A site that mixes exposed hydrophobic side chains with polar loops poses a double problem: a binder must cover the former while replacing the hydrogen bonds that the latter make with water. Such a site lies on perlucin-like isoform X1 from the oyster Ostrea edulis, and the binder here is a nanobody. All structures and effects on binding come from computation, not experiment.

Target sequence: MTMSIMKTKILATCLVLVCSTTDGCGIGWLQFKDKCYLFTNTQASWGTAQIICGAFRSHLAEPKTKSESHCLMNHTDNLGGNFWIGISDIVKEGKWIYTSTQHPVVIHDFHPTNPNSQNISDCVALRHDYQGHWSDEPCHTTFYFICEKENVDHGLLIG

Starting nanobody: QVQLVESGGGLVQPGGSLRLSCAASGSISSFSVMGWYRQAPGKQRELVAHIILRDITEYADSVKGRFTISRDNAKNTVYLQMNSLKPEDTAVYYCNERDIFLVSIRIKDLDAYGSWGQGTQVTVSS

A model of the two together, with the target as the first chain:
């Protein structure tokens, strides 16, 4: 799918693809509220994905609201792939945390059959066969991934 | 558009080694992803190894410990050192290059984007 250049037609969805630079997210990044998301076209293990996001001054996506989570889920479903996000229970089994802050997750959108892990599925991905719902997966699995950063240039900041 | 020129394929006995090269023509962004894919007869094309950005590497589980991907940043040339080759490594090996910011493409359509080499045959048999 080629990103639409027609800005006005895209603004009606939660996955409104800001095709270009006006909101400060940059080329390739999608805006949702005060966040920018990069749905990558390359696969990596969960740990490597976090490193790559770091190279873009970002981190794996950490949805904090249902609307953020549903936006990521819908775009994942539209793209048809599996995407890592920045949630794991590596530190303590069963205790899901956001990687960037180590804070417990405040929402979840696991598919009803998940989490189904023992100690080997400690990382969270969005799965297209679950319509973008969360699944716990072995962290060494290579999936696409979603980077997130603050949209510091979005209307609310001087720059 | 980037052109990719592959070399280094051939026939080798089990346990042997080969080194594949993929030279990219033109200017390649430091945000490129370059890597090797393979396709055996009757199978889907699969990732073997890639370098993301300049130096972040990822390998398919089936080749970890046996294959090493490396990059000559000055020449935008990627190498795949394949050691301890097995008959199941027999395939056509393809080099791919794409910009990491080529995004929002449905996953099933990704193979139509980026640049692919023409492929080089690797055959592992006694």

Residues are numbered sequentially along each chain, not by an antibody scheme. Initially, the nanobody's Phe31, Leu53, Ile100 and Phe101 gather around target Phe56, on a helix. Its Glu58 hydrogen-bonds to target Thr48, while its CDR3 loop runs past target Asn41, Leu79 and Tyr144. Each mutant is made from, and compared with, the working design, the best so far.

## Mutant 1

Asp99Gln and Ser104Val, both in CDR3, leave predicted binding about the same. Residue 99 bonds to target Asn41 through its backbone, which glutamine supplies equally well. Ser104 only grazes target Leu79, and valine finds no lasting partner.

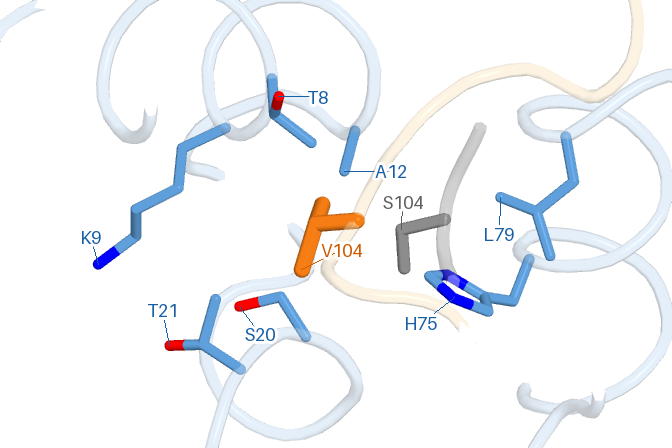
Ser104Val near target His75 and Leu79, with the old side chain gray, the new one orange and target residues blue. In every panel, a dashed line is a polar contact in that particular model; a bond that most other predictions lack is treated as absent in the text.

## Mutant 2

With Ile105Tyr and Leu110Ser, predicted binding is essentially unchanged. The pose shifts, and the large tyrosine rests against target Leu15 and Leu79, while the small serine gives up leucine's contacts with target Asn41 and Tyr144. Gain and loss may cancel.

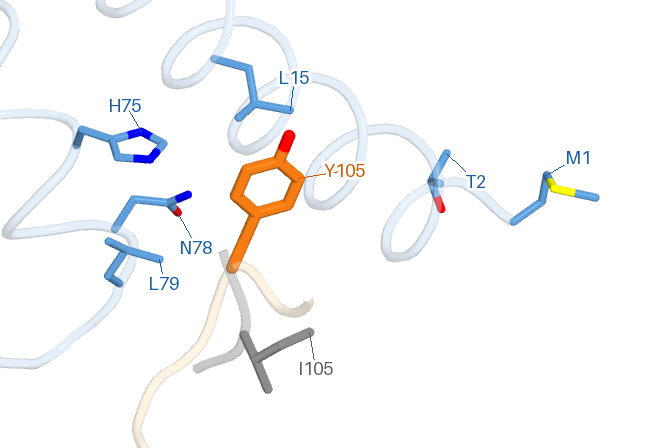
Ile105Tyr near target Leu15, Asn78 and Leu79.

## Mutant 3

Leu102Arg with Gly114Ser is predicted to boost binding. Leu102 offers only a backbone hydrogen bond to target Asn41. Arginine lies along target Phe39, Thr40, Asn41 and Leu79, and the residue bonds to the backbones of Phe39, Leu79 and Gly80. Nearby, the backbone of binder Ile100 pairs with that of target Asn41.

A long chain with a polar tip plausibly suits this mixed surface. Position 114 has no steady contact before or after, although its effect is not tested separately. Both changes enter the working design.

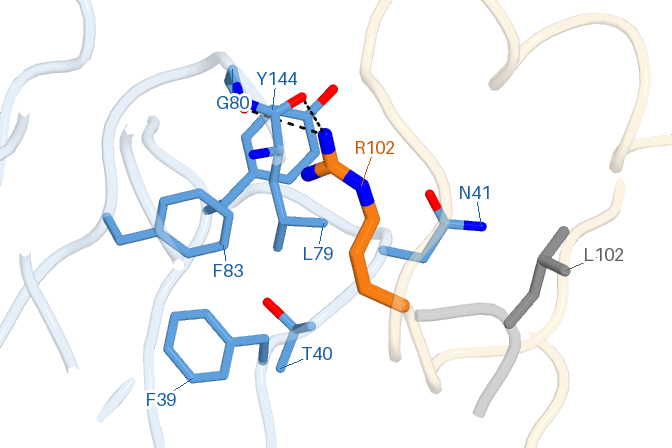
Leu102Arg among target Phe39, Asn41 and Leu79, with the old binder laid onto the new pose.

## Mutant 4

Ile107Val and Leu110Gln together improve predicted binding. Val107 keeps the backbone bond to target Leu79 and, though smaller, touches target Gly81 and Tyr144 as well as Gly80. Gln110 still leans on Tyr144 and adds a hydrogen bond that leucine's side chain cannot make. Binder Arg102 meanwhile trades its bonds to target Leu79 and Gly80 for bonds to Thr40 and Asn41. Both changes are kept.

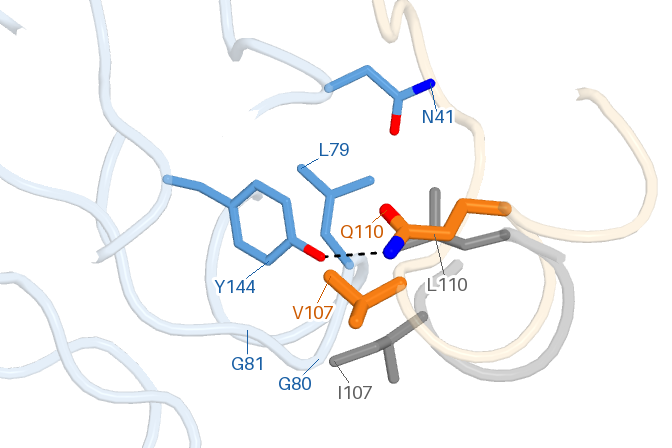
Ile107Val and Leu110Gln beside target Leu79, Gly80, Gly81 and Tyr144.

## Mutant 5

Ile52Ser and Asp99Asn are predicted to diminish binding sharply. In the working design, Ile52 of CDR2 meets the target's own Ile52, a hydrophobic pairing that serine would probably weaken. The mutant cannot be placed reliably on the target, so this remains an inference.

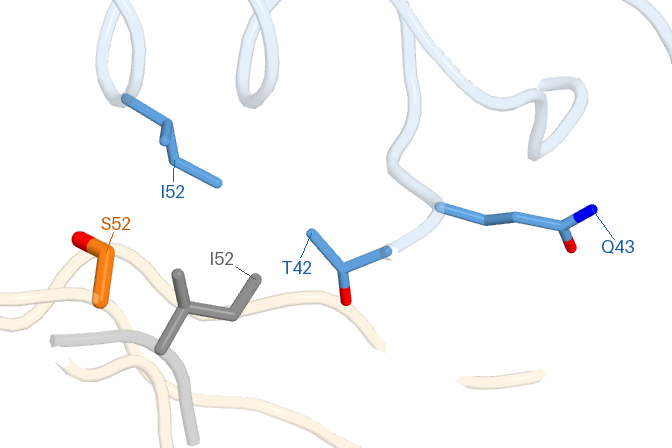
Binder Ile52Ser opposite target Thr42, Gln43 and Ile52.

## Mutant 6

After Val33Phe and Val103Leu, predicted binding is greatly reduced. Val33, in CDR1, sits against target Thr42. Phenylalanine loses that contact, and binder Glu58 no longer packs against target Thr48. Residue 103 merely brushes target Gly28 in either form, so excess bulk at 33 seems the likelier cause.

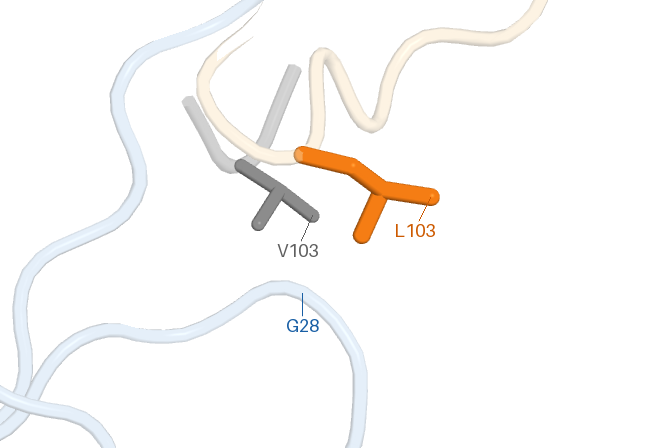
Val103Leu beside target Gly28.

## Mutant 7

Combining Val33Leu with Ser104Phe lowers predicted binding steeply, and no dependable pose emerges. Both side chains grow, one beside target Thr42 and the other near target His75 and Leu79. Crowding at 33 would agree with the previous mutant, but either change could contribute.

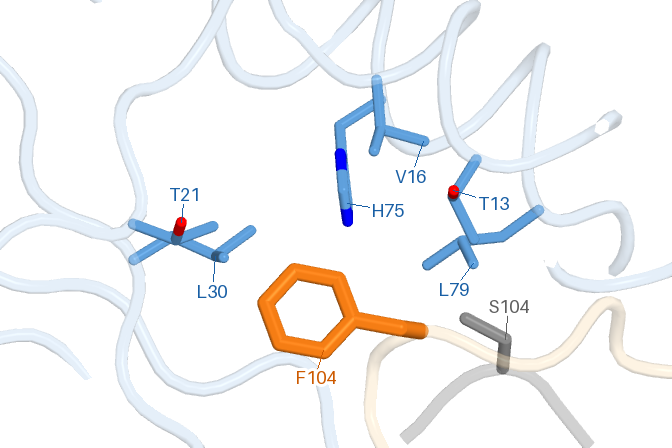
Ser104Phe near target Leu30, His75 and Leu79.

## Mutant 8

Arg98Lys and Arg106Tyr strongly reduce predicted binding. The original arginines contact target Asn41 and Leu79, respectively. Lysine keeps the charge but lacks the flat guanidinium group, while tyrosine substitutes a rigid, neutral ring. Without a trustworthy pose, the loss cannot be traced to either.

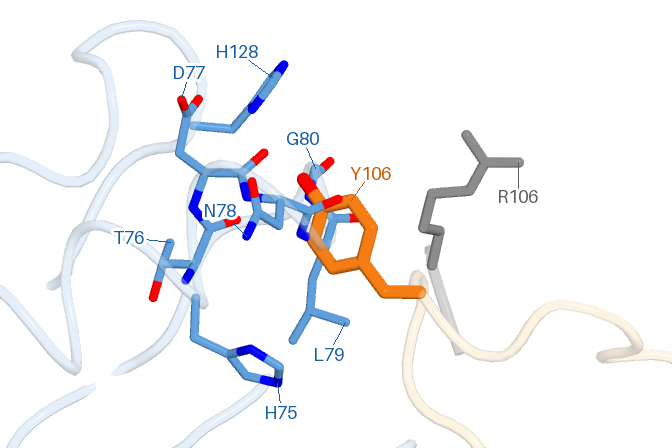
Arg106Tyr near target Asn78 and Leu79, with the mutant laid onto the earlier design's pose.

## Mutant 9

The conservative pair Ile100Val and Arg106Lys is predicted to diminish binding. Valine retains target Thr40, Phe56 and the backbone bond to Asn41, but here loses Thr42. Lysine touches target Leu79 as arginine does. These small differences do not settle which change is responsible.

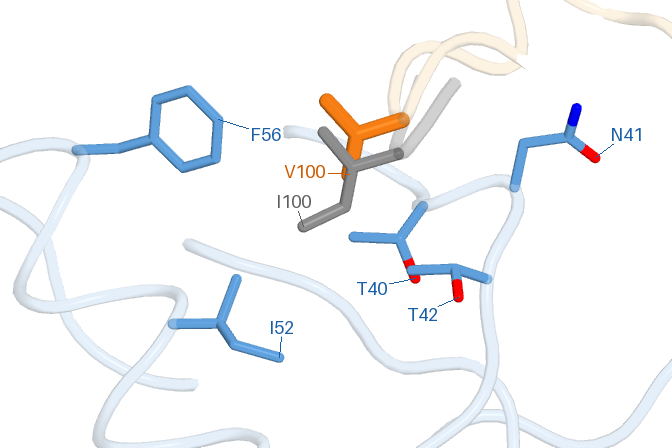
Ile100Val among target Thr40, Asn41, Thr42 and Phe56.

## Mutant 10

With Ile100Leu and Arg102Ile, predicted binding falls far below that of the working design. Leu100 keeps its packing partners but loses the backbone bond to target Asn41. Ile102, short and nonpolar, only skims the surface and forfeits arginine's bonds to target Thr40 and Asn41. Weaker anchoring along this loop probably explains the decline.

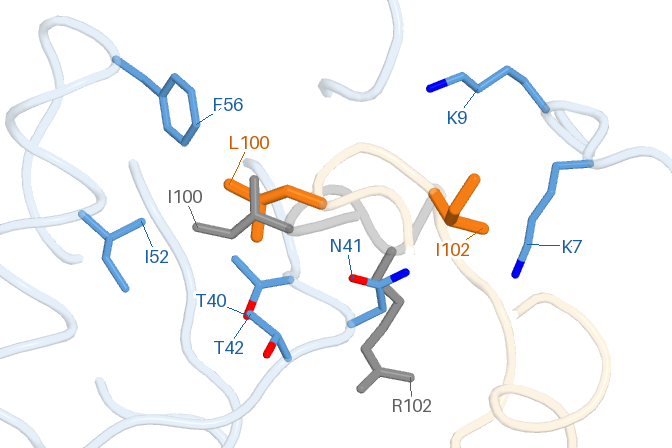
Ile100Leu and Arg102Ile near target Thr40, Asn41 and Phe56.

## Mutant 11

Asp99Gly and Phe101Leu reduce predicted binding. Gly99 preserves the backbone bond to target Asn41, and Leu101 reaches target Leu38 and Phe56 but no longer Gly28. Binder Arg98 and Arg106 also lose their contacts with target Asn41 and Leu79, suggesting that flexible glycine may loosen CDR3.

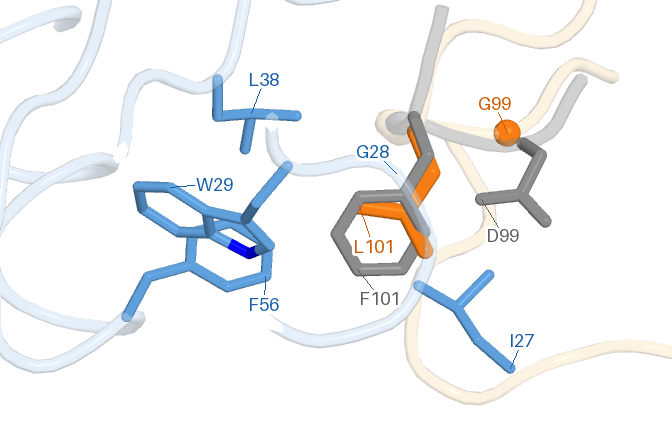
Phe101Leu and Asp99Gly with target Gly28, Leu38 and Phe56.

## Mutant 12

Asp99Val with Arg102Phe is predicted to diminish binding greatly. Val99 keeps its backbone bond. Phe102 covers arginine's partners plus target Phe83 and pairs with the backbone of target Phe39, but the bonds to Thr40 and Asn41 vanish. Binder Glu58, Ile100 and Phe101 also lose some packing. Broad nonpolar contact seems a poor substitute for arginine's polar tip, although valine may share the blame.

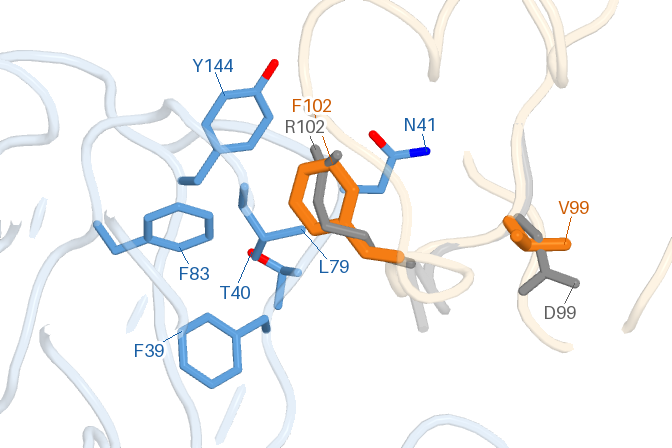
Arg102Phe and Asp99Val near target Phe39, Asn41 and Phe83, with the old binder laid onto the new pose.

## Mutant 13

For Val33Leu and Phe101Tyr, predicted binding is much reduced, and the pose is uncertain. Tyrosine would bring a hydroxyl toward the hydrophobic target residues Leu38 and Phe56. Enlargement of binder Val33 again accompanies a large loss, strengthening the suspicion that space there is tight.

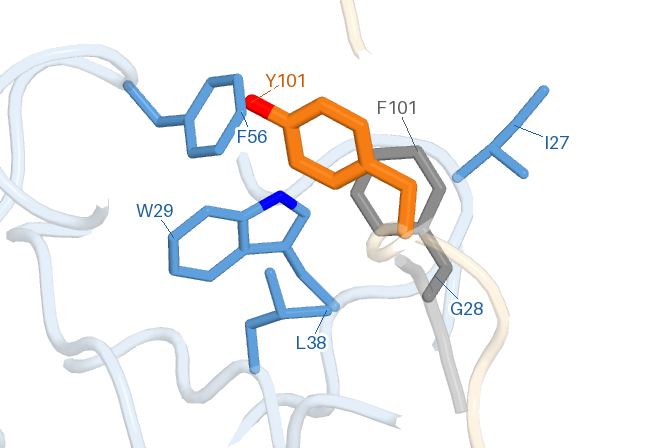
Phe101Tyr near target Gly28, Leu38 and Phe56.

## Mutant 14

With Arg98His and Asp99Asn, predicted binding is improved. Where arginine simply rests on target Asn41, the compact histidine also touches Thr42 and hydrogen-bonds to both Thr42 and the Asn41 backbone. Binder His50 gives up its own bond to Thr42, and Asn99 retains the backbone bond to Asn41.

The new contacts point to histidine, whose ring can both donate and accept hydrogen bonds, but its effect is not isolated. Because Asp99Asn is tolerated here, Ile52Ser becomes the stronger suspect in mutant 5. His98 and Asn99 join the working design.

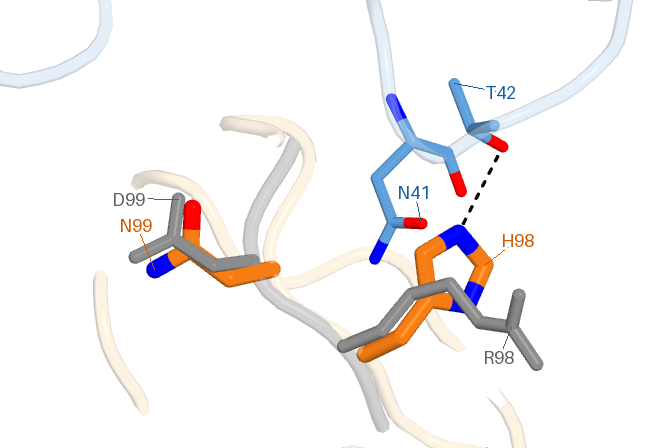
Arg98His and Asp99Asn beside target Asn41 and Thr42.

## Mutant 15

Ile100Val and Phe101Val make little difference to predicted binding, and the working design stands. Val101 lets go of target Gly28 and Leu38 but holds Phe56, so the aromatic ring appears dispensable. Val100 keeps all of isoleucine's contacts, this time including target Thr42, which cautions against blaming it alone for mutant 9.

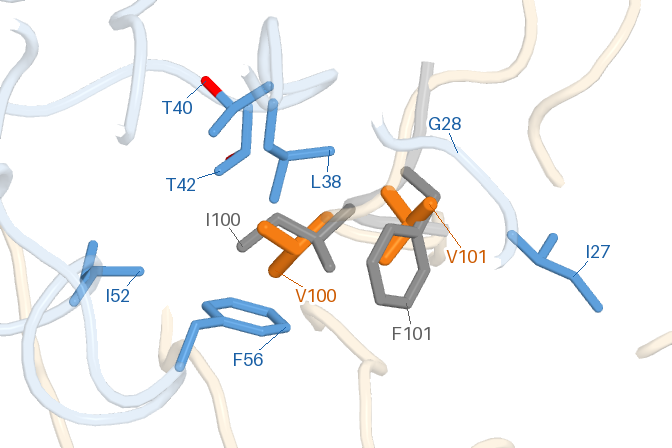
Ile100Val and Phe101Val near target Leu38, Thr42 and Phe56.

## Mutant 16

Ser104Gly and Tyr113Asp leave predicted binding effectively unchanged. Glycine loses a faint contact with target Leu79. Binder Asp113 and Gln110 gain hydrogen bonds to target Asn41, while binder Glu58 slips off target Thr142. The added bonds may only repay the cost of shedding water, and neither change is kept.

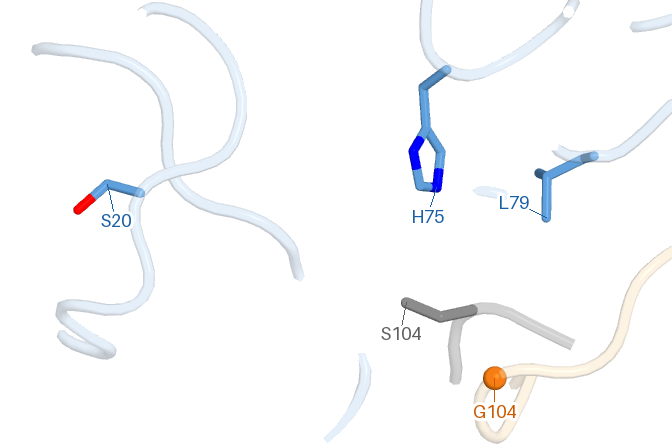
Ser104Gly near target Ser20, His75 and Leu79.

## Mutant 17

Ile52His and Glu58Gln, both in CDR2, are predicted to diminish binding severely. Histidine puts a polar ring opposite target Ile52, and glutamine replaces a carboxylate at a position that bonds to target Ser45 and Thr48. Either could be costly, but the modelled pose is too uncertain to tell.

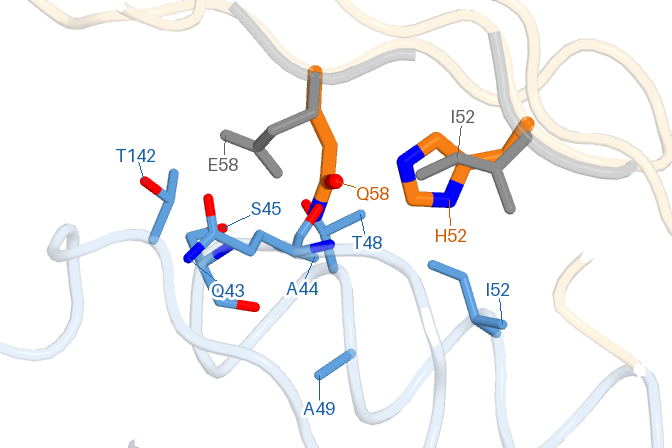
Glu58Gln and Ile52His near target Ser45, Thr48 and Ile52, with the mutant laid onto the earlier design's pose.

## The final design

The best design overall is mutant 14, which carries Arg98His, Asp99Asn, Leu102Arg, Ile107Val, Leu110Gln and Gly114Ser. Its predicted binding is greatly improved over the start, and its interface is modelled with confidence.

Final sequence: QVQLVESGGGLVQPGGSLRLSCAASGSISSFSVMGWYRQAPGKQRELVAHIILRDITEYADSVKGRFTISRDNAKNTVYLQMNSLKPEDTAVYYCNEHNIFRVSIRVKDQDAYSSWGQGTQVTVSS

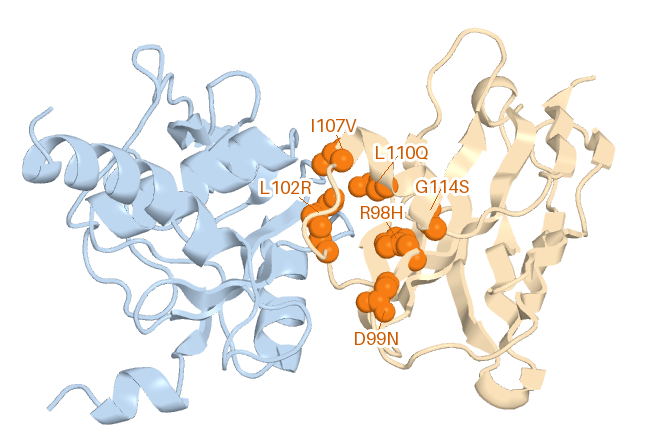
The final complex, with the target pale blue, the binder pale orange and side chains that differ from the start as orange spheres.

The predictions favor a binder that meets the target's Thr40 to Thr42 loop with hydrogen bonds, using histidine at 98, arginine at 102 and the backbones of 99 and 100. Beside target Tyr144, they favor valine at 107 together with glutamine at 110. The target's helical Ile52 and Phe56 call for hydrophobic side chains at binder positions 31, 52, 53, 56, 100 and 101, while glutamate at 58 suits target Ser45 and Thr48.

Since all changes come in pairs, the cautions are provisional. The predictions disfavor side chains larger than valine at 33, polar ones at 52, nonpolar ones at 102 and possibly glycine at 99.